# Side-chain requirements for an antibody against a putative homing endonuclease

This site asks an antibody to satisfy charged helical side chains and exposed loop backbone while also covering nonpolar groups. Any polar group it buries needs a partner to replace the water lost.

The target is a putative homing endonuclease, or possibly one domain of it, from Candidatus Woesebacteria bacterium RBG_13_36_22: MKIDRAKVYDKYGGHCAYCGVIITIKQMQVDHLWPLCLSYRLPEVNLNRSENLMPSCRKCNNHKHRMQLEMWRSELALQVTRLRKNTQFDRALRFGQVKITECRIVFYFESVIGV

The starting antibody variable domains are: VH: EVQLVQSGAEVKKPGASVKVSCKASGYTFTNNNIYWVRQAPGQGLEWIGEIHENLGNTNFNEKFKSRATLTVDTSTSTAYLELSSLRSEDTAVYYCARFVEYQYWGQGTLVTVSS VL: DIQMTQSPSSLSASVGDRVTITCKASQNVNVVVAWFQQKPGKAPKGLIRSADTLLSGVPSRFSGSGSGTDFTLTISSLQPEDFATYYCQQRLNRLWTFGQGTKVEIK

Predicted complex (target, then binder):
């Protein structure tokens, strides 16, 4: 089944579905919200449907890779905890060069109410 | 629930600058984008630019790039448009909008430029 | 820049009429076109994205079609609340442009 890149691109107006940064259609990666590698477990679901196709920047696509969304959210939520083990980052915190904001990981596409 | 509230009307002389604010209510700035659009009296819509709510990445209509500055203050969830070297043709209602399907618009800010 | 040219500039129609508004792009914009409605004294409201995809909360009497350079917004049965100005917008090149608008007046 053919993926319409232009329709995927415009789904969020040329923005990454996850982090909201502006992308061009050439830069866009088409990400499967529910990964294709799980298709054998979900034979009744067409994973190439538009609902499952997300425009993504390369950075988000590379990090999410083949993770399910909630698994990836959990990984993102741990990043600051991991950074605090780095001596340079910890020093930046101690001297006020960096502030940590505690927040729930919310993807760009999730901030759209009623869509 | 979700609301964008803009600063009040401004009257400016040619050559001055104006700074319009756009404050989010009912949500906190994250990975969405704030768009700026203007409409001169009796005229159509003109896109000015956009800014990422958290990262501050911008994208401008080339017409405005040399005179327009977009900023965000994440601590107050407020976006700002500053337009310098004002001319009478800059007289317009200035709107901010949260991207995604343009369903959340500010009420508009009338900027009048007259000598 | 990609210019978006709408026609007609204005039209008058009766409640229940089928109304068609067209938009031509100066270059191929694929399907990356949105449509907006603006009532007097109000901020614009999105109707359609990707040429034919109806936005949430928009009545089904609105529809869009087209690709490449020619795009159409159709209101199948005009209602009194549809009195407004309609704009198309292309979004392909990150330098987004609006059409000049089409004013729909109810007789």
């Amino acid at each position: 089944m053919k993926i319409d890149r232009a329709k995927v691109y415009d789904k969020y107006g040329g923005h990454c579905a996850y982090c909201g940064v502006i992308i061009t259609i050439k830069q866009m990666q088409v990400d499967h919200l529910w990964p294709l590698c799980l298709s054998y477990r979900l034979p009744e679901v067409n994973l190439n449907r538009s609902e499952n196709l997300m425009p993504s920047c390369r950075k988000c696509n590379n990090h999410k890779h083949r993770m399910q969304l909630e698994m990836w959210r959990s990984e993102l939520a741990l990043q600051v905890t991991r950074l605090r083990k780095n001596t340079q980052f910890d020093r930046a915190l101690r001297f006020g060069q960096v502030k940590i904001t505690e927040c729930r990981i919310v993807f760009y596409f999730e901030s759209v109410i009623g869509v | 629930e979700v609301q964008l509230v803009q600063s009040g009307a401004e009257v400016k002389k040619p050559g001055a600058s104006v700074k319009v604010s756009c404050k989010a209510s009912g949500y906190t700035f994250t990975n969405n984008n704030i768009y700026w659009v203007r409409q001169a009296p009796g005229q159509g819509l003109e896109w000015i630019g956009e800014i990422h709510e958290n990262l501050g990445n911008t994208n401008f209509n080339e017409k405005f790039k040399s005179r327009a500055t977009l900023t965000v203050d994440t601590s107050t969830s407020t976006a700002y448009l500053e337009l310098s070297s004002l001319r009478s043709e800059d007289t317009a209602v200035y709107y901010c909008a949260r991207f995604v399907e343009y369903q959340y618009w500010g009420q508009g800010t009338l900027v009048t430029v007259s000598s | 820049d990609i210019q978006m040219t709408q026609s007609p500039s204005s039209l008058s129609a009766s409640v229940g009429d089928r109304v068609t508004i067209t938009c031509k792009a100066s270059q191929n914009v694929n399907v990356v076109v949105a449509w907006f409605q603006q009532k007097p004294g109000k901020a614009p409201k999105g109707l359609i994205r990707s040429a034919d995809t109806l936005l949430s909360g928009v009545p089904s009497r609105f529809s869009g079609s087209g690709s490449g350079t020619d795009f159409t917004l159709t209101i199948s049965s005009l209602q009194p609340e549809d009195f407004a100005t309609y704009y198309c917008q292309q979004r392909l090149n990150r330098l987004w442009t609006f059409g000049q608008g089409t004013k729909v007046e109810i007789k």

All structures, and all verdicts on whether binding rises, falls or holds, are computed rather than measured. Numbering is sequential along each chain. Antibody residues are marked heavy or light, and unmarked residues belong to the target. Each round modifies the template, the best design so far.

## 1. Heavy N33H and heavy H52F

In CDR-H1, heavy N33 hydrogen-bonds to the G20 backbone. In CDR-H2, heavy H52 bonds to the C19 backbone and lies against G20 and V21. With both substitutions applied, predicted binding goes up, and this design becomes the template.

Heavy H33 contacts H15 and hydrogen-bonds to Y108, which heavy F52 also touches. Enclosing that tyrosine with rings plausibly outweighs the lost backbone bonds, although neither substitution can be credited alone.

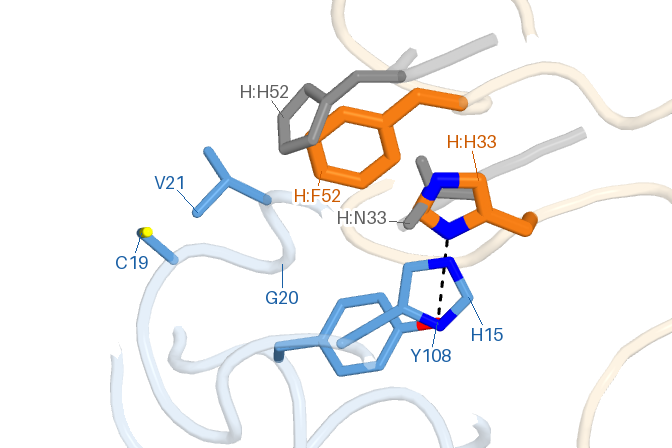
Heavy N33H and H52F near target H15, C19, G20 and Y108, with old side chains gray, new ones orange and target residues blue. Only one of the repeated predictions is pictured each time, with dashes for its possible hydrogen bonds; the description keeps to bonds found in a majority of the models.

## 2. Heavy N32T and heavy N54R

Heavy N32 only grazes Y108, S111 and V112, and heavy N54 has no stable contact. The variant is predicted to bind better and becomes the template.

Heavy T32 rests on S111, while heavy R54 hydrogen-bonds to the C19 backbone, which arginine's length may bring within reach. Either could explain the gain.

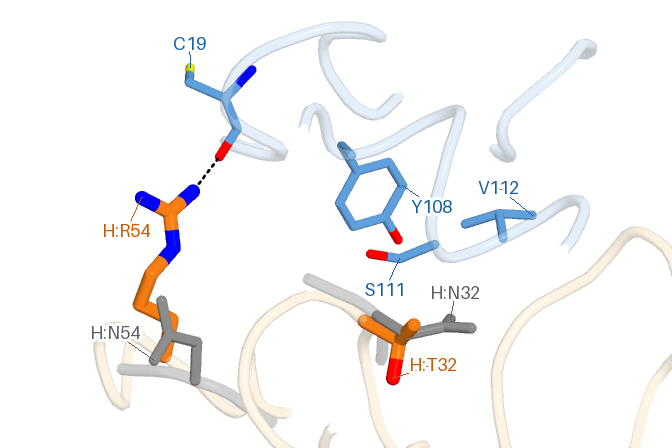
Heavy N32T and N54R near target C19, Y108 and S111.

## 3. Heavy F99Y and light R94K

Heavy F99, in CDR-H3, lies against Y12 and G13. Light R94, in CDR-L3, touches I22 and hydrogen-bonds to Y9 and the G13 and G14 backbone. Per the model, the pair lowers affinity.

Heavy Y99 keeps its packing and adds a bond to the G13 backbone, but light K94 only rests on I22 and I23. Lysine preserves the charge, so the missing piece may be arginine's broad array of hydrogen-bond donors.

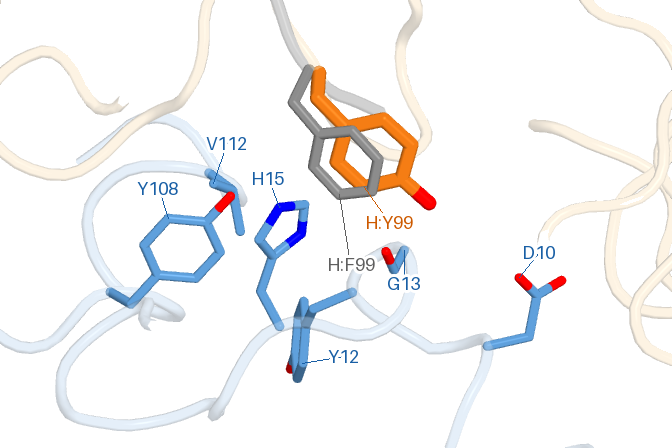
Heavy F99Y near target Y12, G13 and H15.

## 4. Heavy N31I and heavy R98E

Heavy N31 hydrogen-bonds to S111 and the V106 and F107 backbone, and touches Y108. Heavy R98 bonds to the S111 backbone. When both are replaced, predicted binding drops sharply.

The antibody shifts position, heavy I31 has no lasting contact, and heavy E98 merely brushes V112 and I113. Neither side chain can donate a hydrogen bond, which probably leaves this loop unanchored.

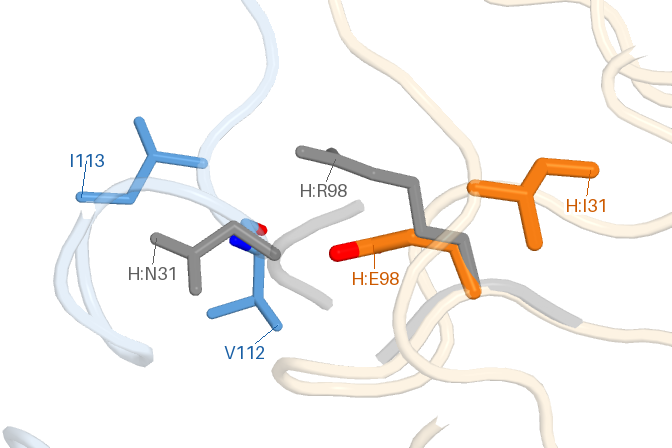
Heavy N31I and R98E near target V112 and I113, with the designs superposed.

## 5. Heavy N31Y and light V32I

Heavy N31 holds the V106–S111 segment, and light V32, in CDR-L1, sits against A6, Y9 and D10. This variant is expected to bind much worse.

Light I32 keeps the same partners. Heavy Y31 touches V106 and bonds to S111 through its own backbone, but the bonds to V106 and F107 disappear, making loss of the asparagine the likelier cause.

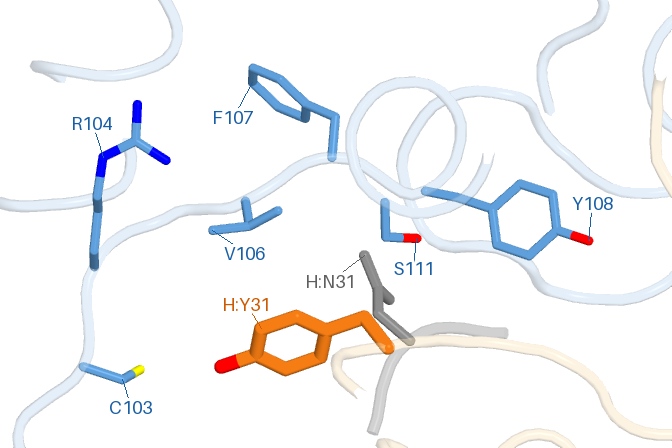
Heavy N31Y near target V106, F107, Y108 and S111.

## 6. Heavy N31D and heavy F52I

Heavy N31 bonds to the V106 and F107 backbone, while heavy F52 covers C19, G20 and Y108. The model indicates a large loss of affinity.

The pose moves, heavy D31 disengages, and heavy I52 meets H15 instead. Aspartate has asparagine's shape but lacks its donor group, again suggesting a need for the amide, though losing the heavy F52 ring may also contribute.

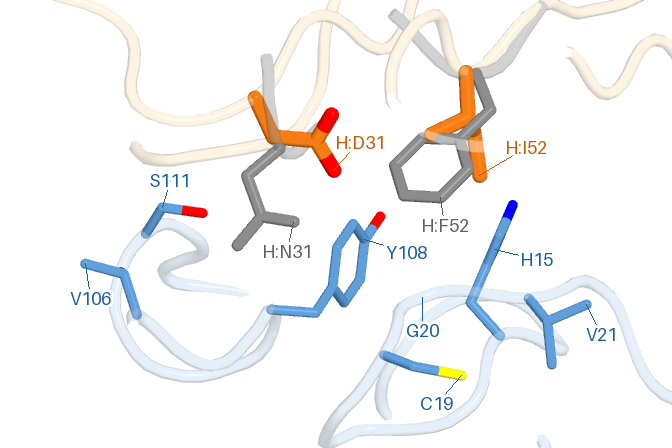
Heavy N31D and F52I near target H15, C19, V106 and Y108.

## 7. Heavy F52Y, heavy F99S and heavy Y102M

Heavy F52 lies on C19, G20 and Y108, heavy F99 lies on Y12 and G13, and heavy Y102 has no regular partner. With all three changed, computed binding goes down.

Heavy Y52 retains its packing and adds a bond to the C19 backbone, while heavy M102 stays unengaged. Heavy S99 only skims V112 and I113, so removing that ring is a plausible, unisolated cause.

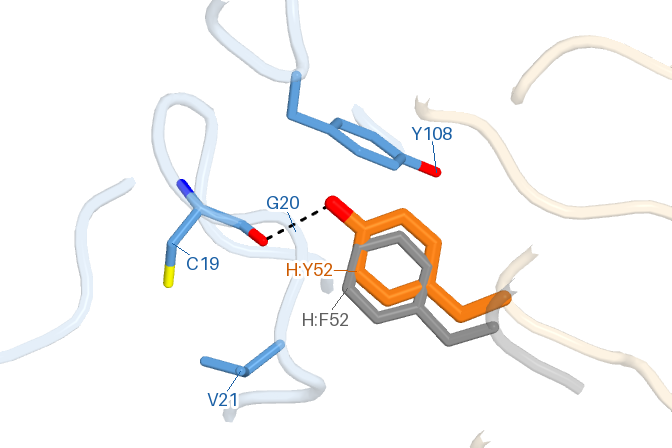
Heavy F52Y near target C19, G20 and Y108.

## 8. Heavy R98M, light D52S and light R91K

Heavy R98 bonds to the S111 backbone. Light D52 and light R91 form salt bridges with K7 and D10, respectively. The variant is predicted to bind far worse.

No reliable complex emerges, so new contacts cannot be assigned. Removing charges at heavy 98 and light 52 while shortening light 91 may disturb too many polar links together.

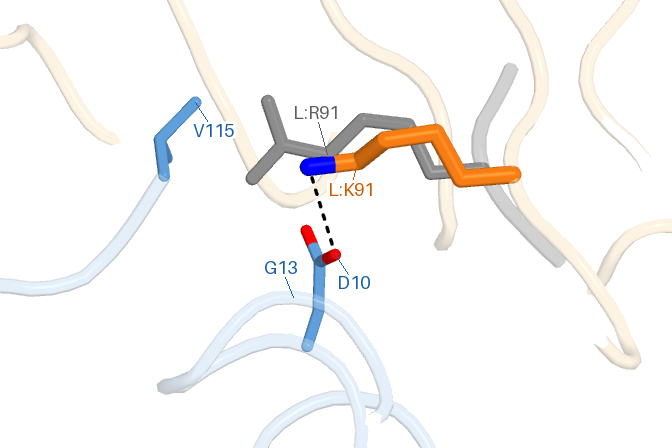
Light R91K near target D10 and G13.

## 9. Heavy F52H and heavy E101P

Heavy F52 covers C19, G20 and Y108, whereas heavy E101, in CDR-H3, hardly reaches V112. Per the model, these substitutions greatly lower affinity.

Heavy H52 only grazes C19 and G20 and leaves Y108. Heavy P101 lightly brushes V112, I113 and V115. The smaller, more polar histidine may cover this patch poorly.

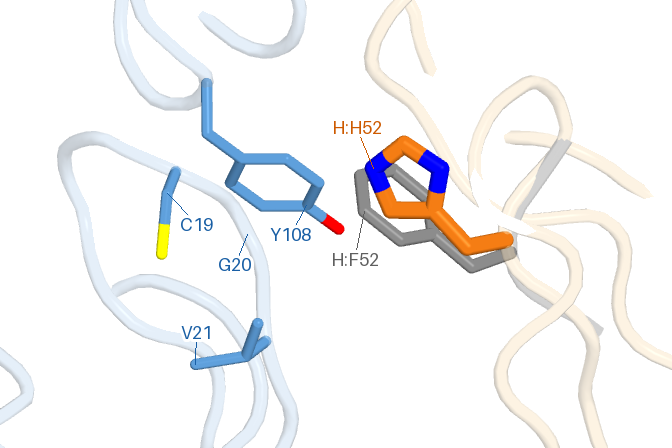
Heavy F52H near target C19, G20 and Y108.

## 10. Heavy E101P, light A51T and light L95P

Heavy E101 is at the edge of V112, and neither light A51 nor light L95 has a steady contact. With these substitutions, predicted binding rises, and the design becomes the template.

Heavy P101 settles against V112, while light T51 and light P95 remain unengaged. Heavy Y35 and light R94 gain hydrogen bonds to H15, although heavy F99 leaves Y12 and G13. The prolines may reshape their loops favorably. Since heavy E101P is tolerated here, heavy F52H is the likelier liability in round 9.

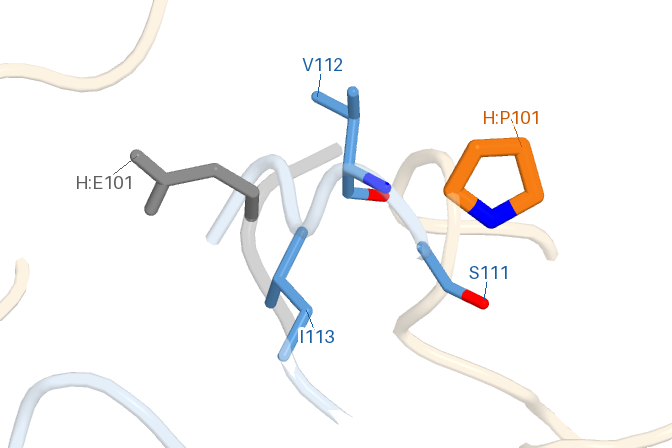
Heavy E101P near target S111, V112 and I113, with the designs superposed.

## 11. Heavy Q103T, light V32W and light S50E

Heavy Q103 has no stable partner, and light V32 touches A6 and D10. Light S50, in CDR-L2, touches K7 and bonds to D10 through both side chain and backbone. The variant is expected to bind much worse.

The model finds no convincing placement. Tryptophan may crowd the helix, and glutamate would put a negative charge beside D10.

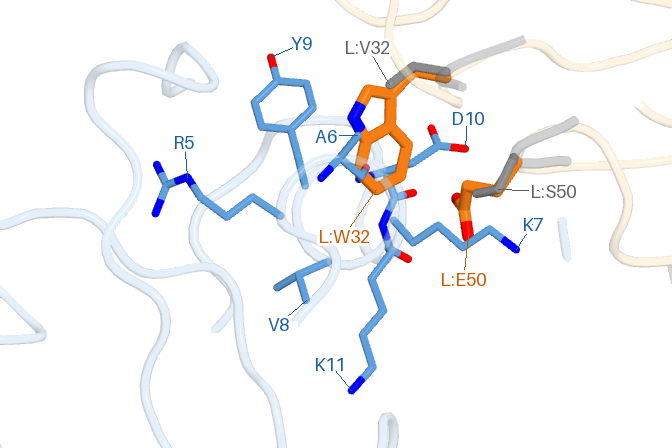
Light V32W and S50E near target A6, K7 and D10, with the designs superposed.

## 12. Heavy Y35H, heavy E50F and heavy Y102T

Heavy Y35 and heavy E50 hydrogen-bond to H15, and heavy E50 also touches I22. Heavy Y102 makes no lasting contact. Modelled affinity falls steeply.

The binding geometry is unresolved. Phenylalanine cannot hydrogen-bond and histidine is shorter than tyrosine, so H15 may be left without its partners.

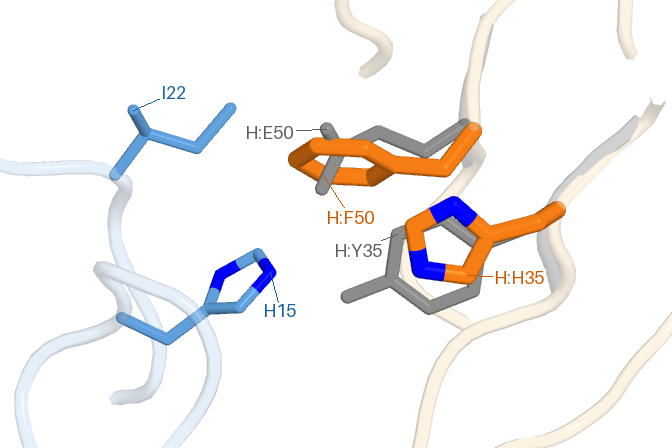
Heavy E50F and Y35H near target H15 and I22, with the designs superposed.

## 13. Heavy F52N and light R94Q

Heavy F52 lies against G20 and Y108. Light R94 bonds to H15 and the G13 backbone and touches I22. With both replaced, predicted binding declines.

Heavy N52 scarcely reaches Y108, and light Q94 keeps only I22. Heavy N31 and heavy Y35 also lose hydrogen bonds. The amides appear to replace neither the ring's surface nor arginine's reach.

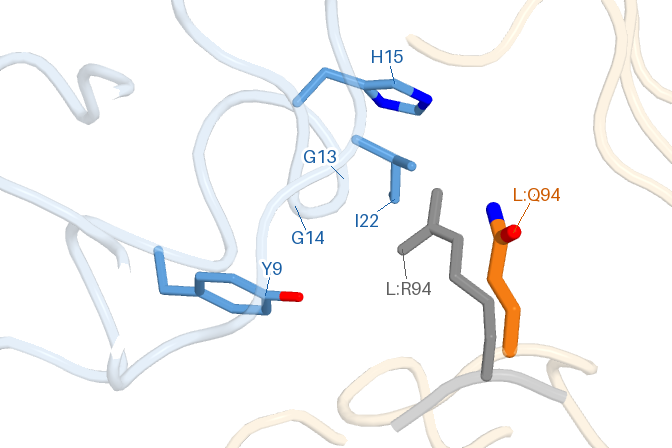
Light R94Q near target G13, H15 and I22.

## 14. Heavy F29N, light S50G and light T53A

Heavy F29 has no steady contact, light S50 engages K7 and D10, and light T53 grazes K7. The variant is predicted to bind about equally, so the template stays.

Heavy N29 bonds to the S111 backbone, and light A53 is unengaged. Light G50 bonds to K7 and D10 through its backbone. The serine hydroxyl therefore seems dispensable, unless heavy N29 offsets its loss.

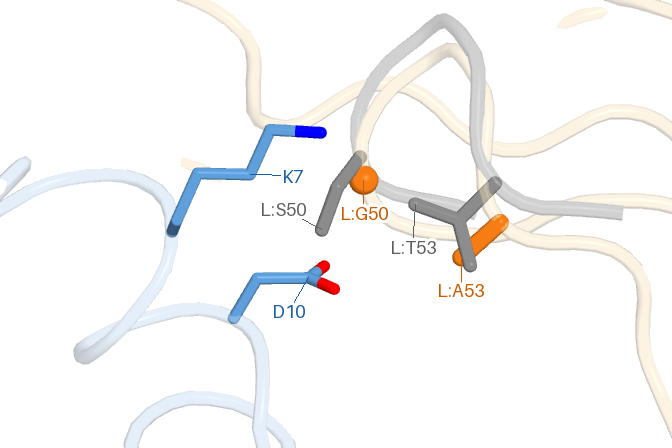
Light S50G and T53A near target K7 and D10.

## 15. Heavy E50D and light S50F

Heavy E50 contacts H15 and I22, while light S50 sits close against K7 and D10. Per the model, the pair sharply lowers affinity.

No dependable pose results. Aspartate may be too short to reach H15, and phenylalanine too bulky where serine and glycine fit.

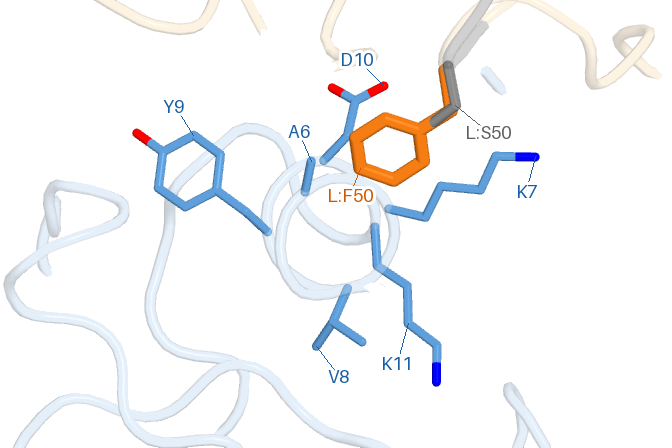
Light S50F near target K7, D10 and K11, with the designs superposed.

## 16. Heavy H33Y, heavy E50Y and light R91V

Heavy H33 contacts H15 and bonds to Y108, and heavy E50 bonds to H15. Light R91 now only brushes Y9 and D10. With all three replaced, computed binding drops a long way.

The antibody cannot be placed with confidence. Added tyrosines may overfill the space around H15. Every substitution at heavy 50 accompanies a large loss, though none is tested alone.

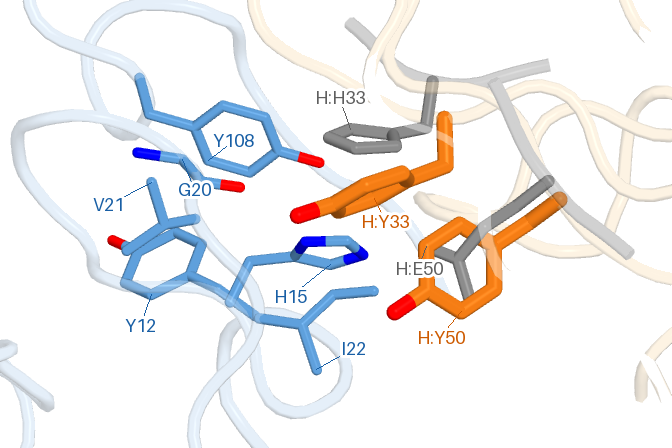
Heavy H33Y and E50Y near target H15, I22 and Y108, with the designs superposed.

## 17. Heavy V100L and light N30L

Heavy V100 skims Y108, V112 and I113, and light N30 touches A6. The variant is expected to bind about as well as the template, which is retained.

Heavy L100 reaches Y12, and light L30 keeps A6. Heavy H33 gains a bond to H15 as heavy N31 loses its bond to F107, and these changes may roughly cancel.

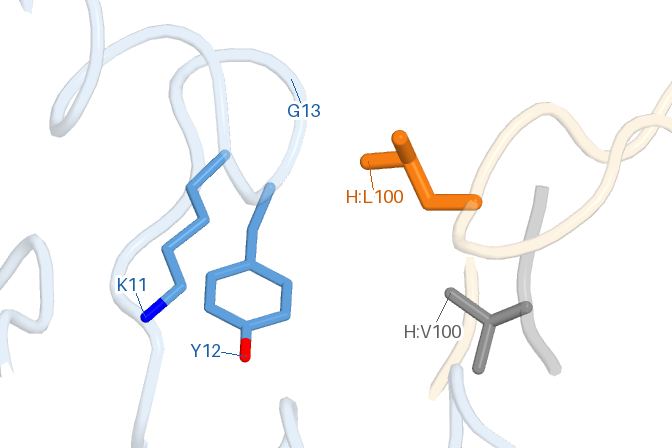
Heavy V100L near target K11, Y12 and G13, with the designs superposed.

## 18. Heavy F52H and light V32P

Heavy F52 covers G20 and Y108, and light V32 rests on A6 and D10. The model predicts a large fall in affinity.

No credible complex forms in the prediction. Histidine at heavy 52 again accompanies a loss, and proline may additionally distort CDR-L1.

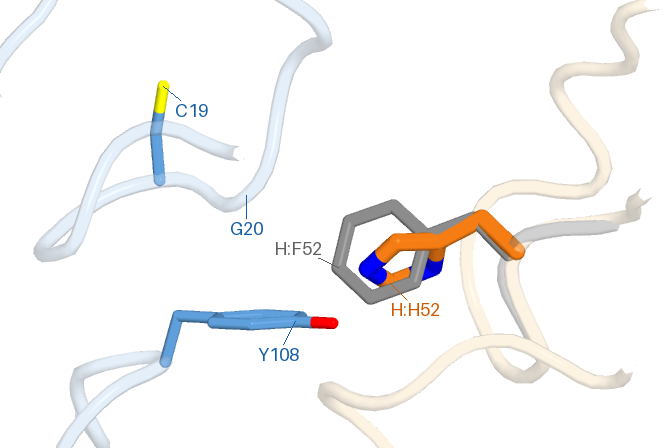
Heavy F52H near target C19, G20 and Y108, with the designs superposed.

## What this target wants

The best design comes from round 10 and carries heavy N32T, N33H, H52F, N54R and E101P with light A51T and L95P. It is predicted to bind far better than the start, with moderate confidence in the interface.

Its sequence is: VH: EVQLVQSGAEVKKPGASVKVSCKASGYTFTNTHIYWVRQAPGQGLEWIGEIFERLGNTNFNEKFKSRATLTVDTSTSTAYLELSSLRSEDTAVYYCARFVPYQYWGQGTLVTVSS VL: DIQMTQSPSSLSASVGDRVTITCKASQNVNVVVAWFQQKPGKAPKGLIRSTDTLLSGVPSRFSGSGSGTDFTLTISSLQPEDFATYYCQQRLNRPWTFGQGTKVEIK

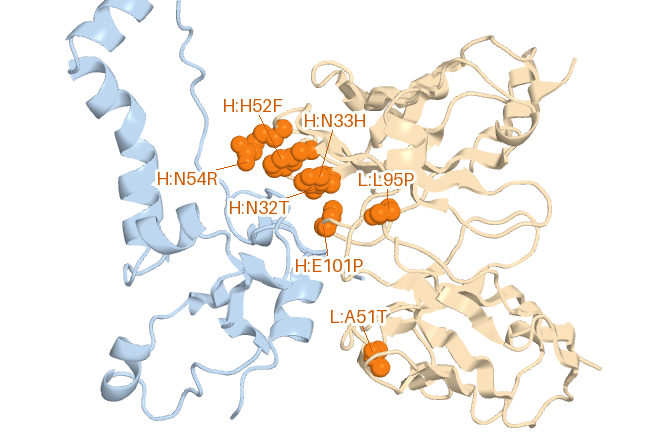
The final complex, with the target pale blue, the antibody pale orange and side chains that differ from the start as orange spheres.

Around Y108, the predictions favor histidine at heavy 33, phenylalanine at heavy 52, and asparagine at heavy 31 to bond with the V106 and F107 backbone. Around H15, they favor hydrogen-bonding partners with sufficient reach: heavy Y35, heavy E50 and light R94, which also holds the G13 backbone. Heavy P101 offers a compact nonpolar surface to V112.

Against the A6–D10 helix, they favor valine at light 32 and a small residue at light 50, with light D52 pairing with K7. Light 30 and heavy 100 appear to tolerate leucine.

The predictions disfavor losing the heavy 31 amide, putting small or polar residues at heavy 52, changing heavy E50, replacing the arginines at light 94 or heavy 98, and bringing bulk or negative charge against D10. Because every round combines substitutions, each of these preferences remains an inference.